Client: The site on this Amycolatopsis MmcQ/YjbR family DNA-binding protein is largely helical, mixing acidic side chains, arginines and hydrophobic patches. How can a nanobody satisfy all three?

The target is: MLEPAEVRRIAMALPEVTEAGEGTTPCFQVRRRTFAALVADGTRAHLHLKEADVRAAVEEDPAVFSGQIRQRRLLLEVDLATVDPELFRGLTERAWAWRAPRRLADAGGR

The starting nanobody, numbered sequentially rather than by an antibody scheme, is: DVQLQESGGGLVQAGGSLRLSCAASGSFSDFGSVGWWRQAPGKEREFVARIRITGATELADSVKGRFTISIDSAENTLALQMNRLKPEDTAVYYCFARFFRRYWGQGTQVTVSS

Co-folded model of the target and the binder:
């Protein structure tokens, strides 16, 4: 089980992340692009991933992952009660990498 | 599916250097994390180094300052540069990658003689 505080810690540890929104439904942004949000009063999270990654996650574990349509975009919804925490961290980092400016996302390669 | 193949292991004198490489059938930049683990005889497999998709690198305390991990995007290889090797670095070194599934290489032996 991932608590909202741990989700926040994972997201805020990433480069140039800011938190927006109110109460138990904050969203996390890199240079004003949302890559993650807490939803359903902190029991679920939405991750902004490539459509192929969303579909792959749902195929791997449909009990934990589902696709959600928001503003005509496919997002990954995650059940925080059942997700593997390290997998969630990895998916959150991947969402950040996809939404981050290319220069920032590429800086770690060597 | 994804296949990982290590190379570059061998026998080296203490204080020497080795460079391990890992080739993958898929792009390393598409994984959530990639890295190296090692297992010495009679011990549990232990973490050595990783690169996360963010570009952040993590190294085990026992190898900080001596080992460097990198990805060569042009050749799609993961590398571990090992400097100032010690006998206690003797182990089988495994390439590791994860997105949803965990992938391990077959391992490459590194032996450091005193």
């Amino acid at each position: 089980m991932l608590e909202p505080a741990e989700v926040r810690r994972i997201a805020m540890a990433l480069p140039e992340v800011t938190e927006a929104g109110e109460g138990t439904t904050p969203c996390f942004q890199v240079r004003r692009r949302t890559f993650a949000a807490l939803v359903a009063d902190g029991t679920r999270a939405h991750l902004h991933l490539k459509e192929a990654d969303v579909r792959a996650a749902v195929e791997e574990d449909p009990a934990v992952f589902s696709g959600q349509i928001r503003q005509r975009r496919l997002l990954l919804e995650v059940d925080l009660a059942t997700v593997d925490p390290e997998l969630f961290r990895g998916l959150t980092e991947r969402a950040w990498a996809w939404r981050a400016p290319r220069r920032l996302a590429d800086a770690g390669g060597r | 599916d994804v296949q990982l193949q290590e190379s570059g292991g061998g026998l080296v004198q203490a204080g020497g250097s080795l460079r391990l490489s890992c080739a993958a059938s898929g792009s390393f930049s598409d994984f959530g994390s990639v890295g190296w683990w090692r297992q010495a005889p009679g011990k549990e497999r232990e973490f050595v180094a990783r690169i996360r998709i963010t570009g952040a690198t993590e190294l085990a305390d026992s190898v900080k300052g001596r080992f460097t991990i990198s990805i060569d995007s042009a050749e799609n290889t993961l590398a571990l540069q090992m400097n100032r090797l010690k006998p206690e670095d003797t182990a089988v070194y495994y390439c590791f990658a994860r997105f949803f599934r965990r992938y391990w290489g077959q391992g490459t032996q590194v032996t450091v003689s005193s």

Consultant: All structures and outcomes here are computed, and real binding may differ. Each round is compared with the parent, the best design so far.

Client: What about glycine in place of both Arg52 in the binder's CDR2 and Arg101 in CDR3?

Consultant: Predicted affinity is lower. Arg52 forms salt bridges with target Glu86 and Glu93, and Arg101 with Glu60. Glycine can supply none of these, and the variant has no reliable placement.

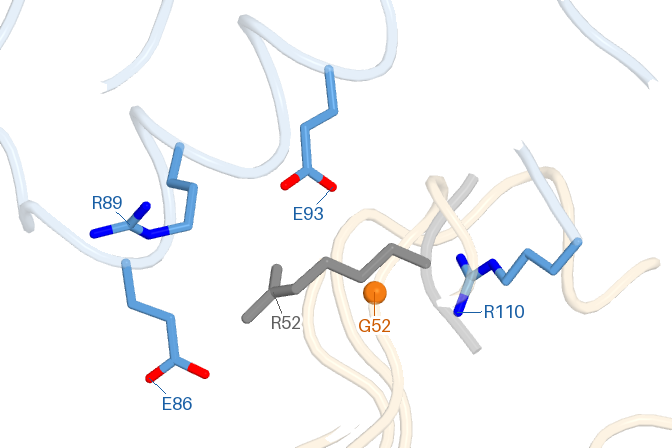
Glycine in place of Arg52 near target Glu86, Arg89 and Glu93, with the old side chain gray, the new residue orange and target residues blue. Throughout, dashed lines are the polar contacts of just the one model drawn; the text counts only contacts that most of the models share.

Client: And lysine in place of Phe100, in CDR3?

Consultant: A large predicted loss. Phe100 rests against target Ala56, Ala57, Glu60 and Leu91. The variant's position is uncertain, but this mostly nonpolar patch probably accommodates a charge poorly.

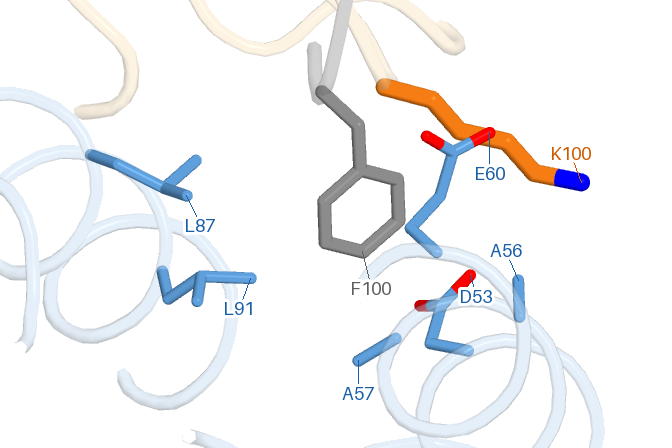
Lysine in place of Phe100, laid onto the parent's pose near target Ala56, Glu60 and Leu91.

Client: Lysine in place of Gly55 in CDR2, with asparagine in place of Arg101?

Consultant: That scores below the parent, with no dependable pose. Gly55 only grazes target Gly108, while asparagine lacks the charge to pair with target Glu60. Either substitution could be responsible.

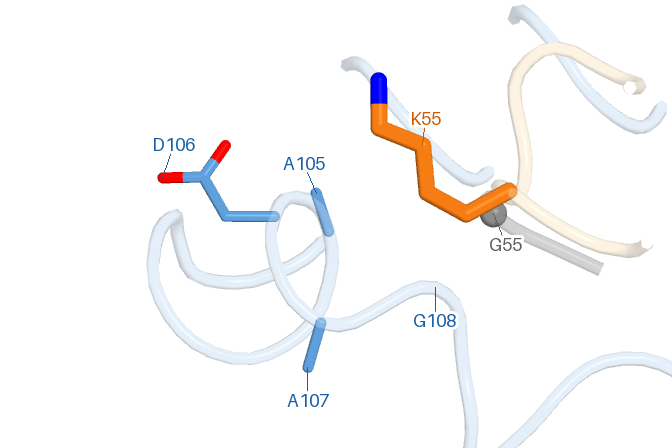
Lysine in place of Gly55 near target Asp106 and Gly108.

Client: Aspartate in place of Phe31 in CDR1, and glutamate in place of Gly55?

Consultant: Predicted affinity falls. The original residues merely brush target Arg94 and Gly108, respectively, and the variant has no convincing pose, so contacts leave this unexplained.

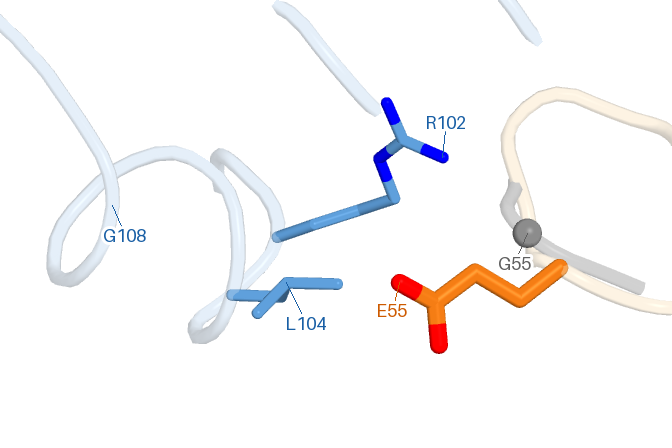
Glutamate in place of Gly55 near target Arg102, Leu104 and Gly108.

Client: How about arginine in place of Thr54, in CDR2?

Consultant: A predicted loss. Thr54 fits against target Glu93 and Trp96. Arginine might be too long there, though no trustworthy pose shows where it goes.

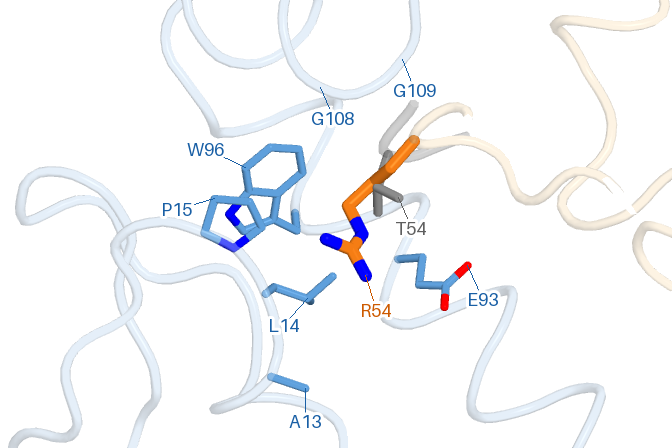
Arginine in place of Thr54 near target Leu14, Glu93 and Trp96.

Client: Phenylalanine in place of Arg52, with tyrosine in place of Phe99 in CDR3?

Consultant: Predicted affinity is much higher, and this becomes the parent. Despite its salt bridges, Arg52 sits near the like charge of target Arg89. Phe52 instead covers Glu86, Arg89, Gly90 and Glu93, while binder Arg50 takes up a salt bridge with Glu86 and Ser33 also meets it. Tyr99 only skims target Leu87 and Arg94, whereas Phe99 leans on Asp53, Leu91 and Arg94. Relieving repulsion may help, but neither substitution is tested alone.

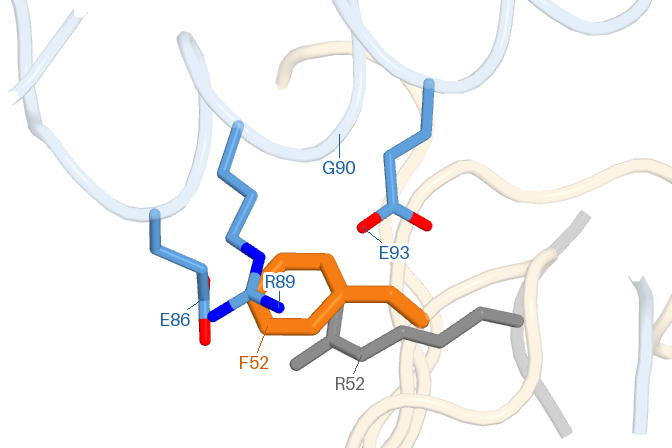
Phenylalanine in place of Arg52 near target Glu86, Arg89, Gly90 and Glu93.

Client: What does histidine in place of Phe52 do?

Consultant: It scores far below the parent. The smaller, more polar ring keeps only a faint touch on target Glu93, and binder Ser33 and Arg50 lose their packing against Glu86. Broad nonpolar coverage seems to matter here.

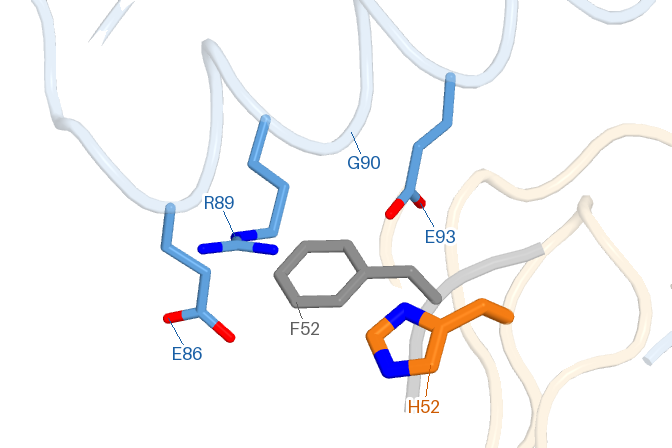
Histidine in place of Phe52 near target Glu86, Arg89, Gly90 and Glu93.

Client: Glutamate in place of Phe31, with histidine in place of Arg102 in CDR3?

Consultant: The predicted loss is large, and the placement unreliable. Phe31 hardly meets the target, but Arg102 pairs with its Asp84 and Glu86. Mostly neutral histidine would replace that poorly, though the acid at 31 may contribute.

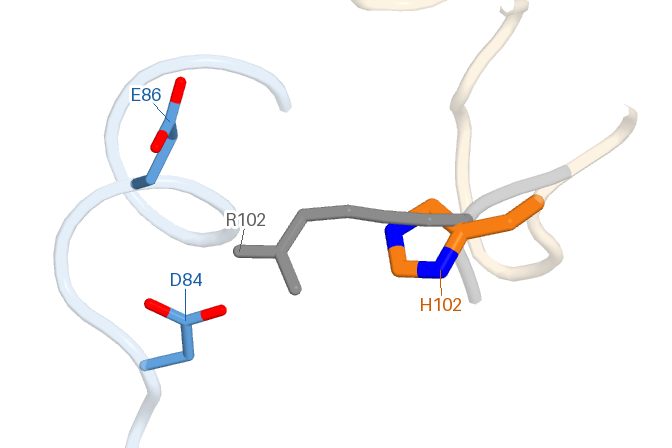
Histidine in place of binder Arg102 near target Asp84 and Glu86.

Client: Aspartate in place of Gly32, in CDR1?

Consultant: Predicted affinity is much lower. Gly32 has only glancing contact with target Gly90 and Arg94; aspartate presses on Gly90 and forms a salt bridge with Arg94. However, binder Phe52 loses Gly90, and Ser33 and Phe96 stop packing against Glu86, though Ser33 gains a hydrogen bond to it. Burying a charge may cost more than the bridge returns.

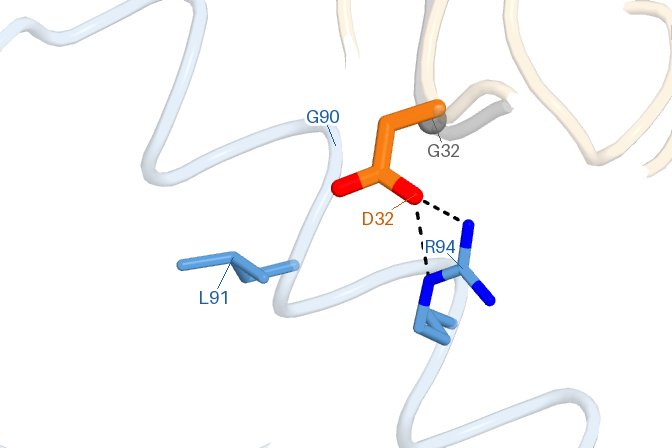
Aspartate in place of Gly32 near target Gly90, Leu91 and Arg94.

Client: Asparagine in place of Gly32, with glycine in place of the binder's Ala56 in CDR2?

Consultant: A predicted gain, and both substitutions carry forward. Asn32 sits against target Gly90 and hydrogen-bonds to Arg94, while binder Ser33 bonds to Glu86. Position 56 stays peripheral, brushing target Arg89 but no longer Glu93. A neutral amide plausibly fills the space without aspartate's burial cost, although Gly56 may share the credit.

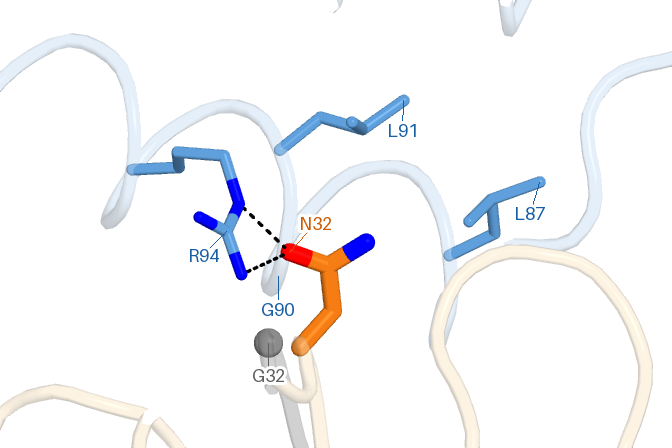
Asparagine in place of Gly32 near target Leu87, Gly90 and Arg94.

Client: Phenylalanine in place of Arg50 and isoleucine in place of Phe52, both in CDR2?

Consultant: They score well below the parent, without a credible pose. The pair removes both the salt bridge to target Glu86 and the flat ring over Gly90, and either might matter.

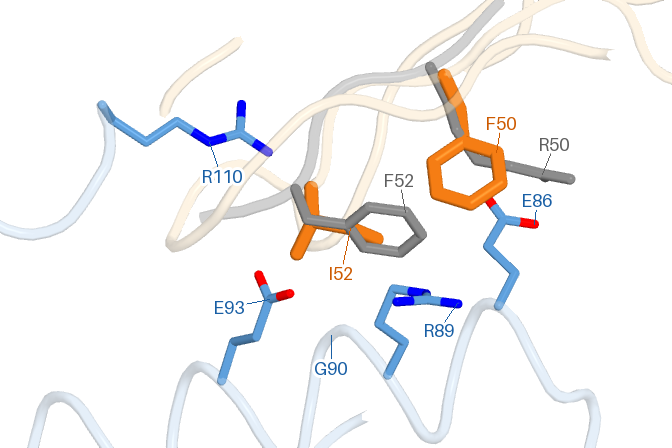
Phenylalanine in place of Arg50 and isoleucine in place of Phe52 near target Glu86, Arg89 and Glu93.

Client: Isoleucine in place of Phe100?

Consultant: Predicted affinity rises, giving a new parent. Isoleucine keeps target Ala56, Ala57 and Glu60 but gives up Leu87 and Leu91. Meanwhile, binder Tyr99 settles against target Asp53, Arg98 shifts its packing from Glu86 to Leu87, and Phe96 regains Glu86. A compact hydrophobic residue perhaps lets its neighbors seat better.

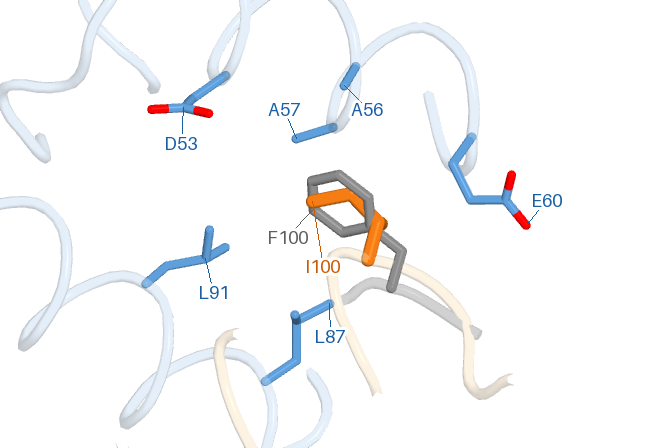
Isoleucine in place of Phe100 near target Ala56, Ala57, Glu60 and Leu91.

Client: Tyrosine in place of Arg50, with isoleucine in place of Phe52?

Consultant: A large predicted loss. Tyr50 still touches target Glu86 but cannot form the salt bridge. Ile52 retains Arg89, Gly90 and Glu93, yet loses Glu86 and a backbone hydrogen bond to Arg110. Neighboring binder Ile53 also lets go of Glu93 and Arg94, suggesting a loosened CDR2.

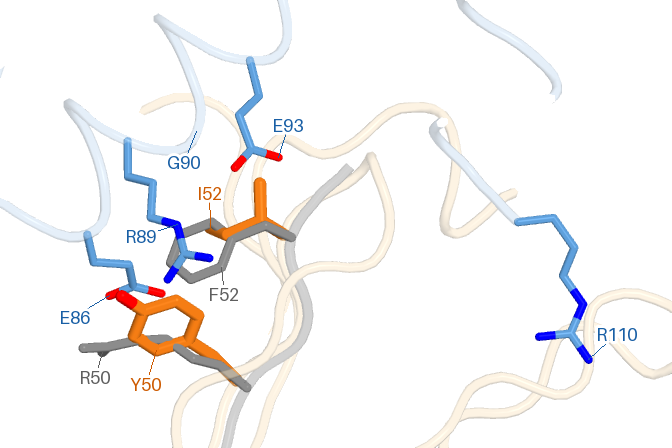
Tyrosine in place of Arg50 and isoleucine in place of Phe52 near target Glu86, Glu93 and Arg110.

Client: Glutamate in place of Arg98 and phenylalanine in place of Tyr99, both in CDR3?

Consultant: Predicted affinity drops sharply. Arg98 pairs with target Asp84 and Glu86; glutamate, probably repelled, makes no lasting contact. Phe99 lies against target Asp53, Leu91 and Arg94 but lacks the hydroxyl that now bonds Tyr99 to Asp53. Binder Asn32 and Ser33 lose their hydrogen bonds too.

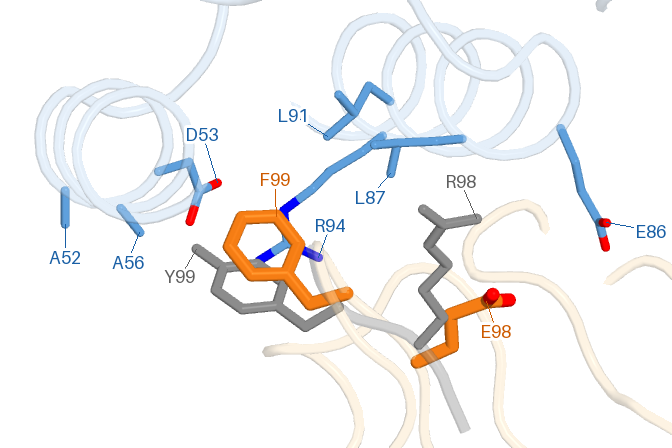
Glutamate in place of Arg98 and phenylalanine in place of Tyr99 near target Asp53, Glu86 and Arg94.

Client: Arginine in place of both Asn32 and CDR2's Glu58?

Consultant: This scores far below the parent. Asn32 bonds to target Arg94, and Glu58 pairs with Arg89. Both new arginines could face like charges, though the pose is too uncertain to confirm it.

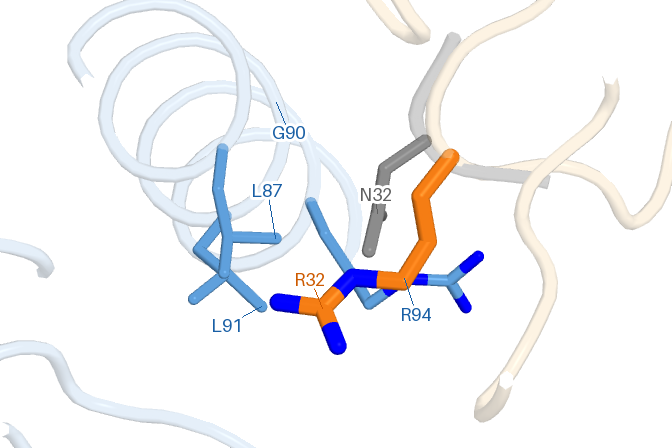
Arginine in place of Asn32, laid onto the parent's pose near target Gly90 and Arg94.

Client: Aspartate in place of Ser33 in CDR1, and arginine in place of Gly55?

Consultant: Predicted affinity is much lower. Ser33 hydrogen-bonds to target Glu86, whereas aspartate, possibly repelled, finds no stable partner. The binder shifts: position 55, formerly skimming target Gly108 and Arg110, now pairs with Glu86 but sits near the like charge of Arg89. Binder Asn32 loses its bond to Arg94.

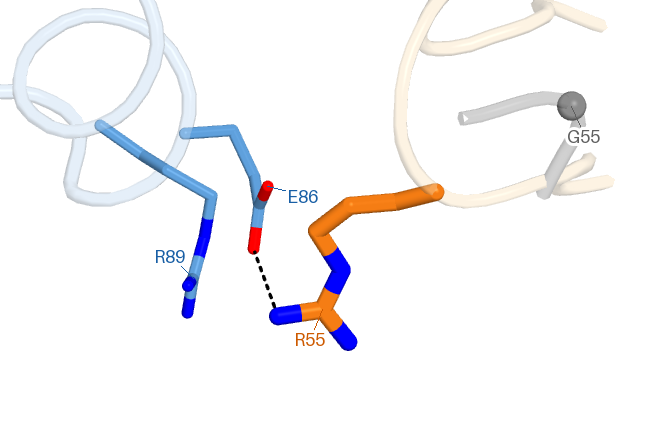
Arginine in place of Gly55 near target Glu86 and Arg89, with the old binder laid onto the new pose.

Client: Which design comes out best?

Consultant: The one carrying Asn32, Phe52, Gly56, Tyr99 and Ile100. Its interface is confidently modelled, and its predicted affinity is far above the starting design's.

Its sequence is: DVQLQESGGGLVQAGGSLRLSCAASGSFSDFNSVGWWRQAPGKEREFVARIFITGGTELADSVKGRFTISIDSAENTLALQMNRLKPEDTAVYYCFARYIRRYWGQGTQVTVSS

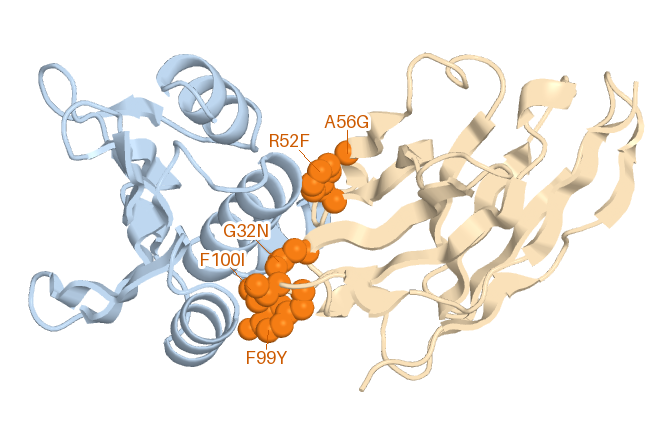
The final complex, with the target pale blue, the binder pale orange and side chains that differ from the start as orange spheres.

Client: So what does this target want?

Consultant: The predictions favor positive charge around target Asp84 and Glu86, supplied by binder Arg50, Arg98 and Arg102, with neutral Ser33 bonding to Glu86 and Glu58 pairing with Arg89. They favor a nonpolar ring at binder position 52 over target Gly90, and a compact hydrophobic residue at 100 against target Ala56 and Ala57. Neutral hydrogen-bonding residues suit the remaining polar partners: binder Asn32 for target Arg94, Tyr99 for Asp53, and Thr54 for Glu93.

They disfavor binder aspartate at 32, histidine at 52, arginine at 54 and lysine at 100. Charges at 31, 33 and 55 also fare poorly, though only in paired substitutions. A new salt bridge does not ensure a predicted gain when the surrounding packing suffers.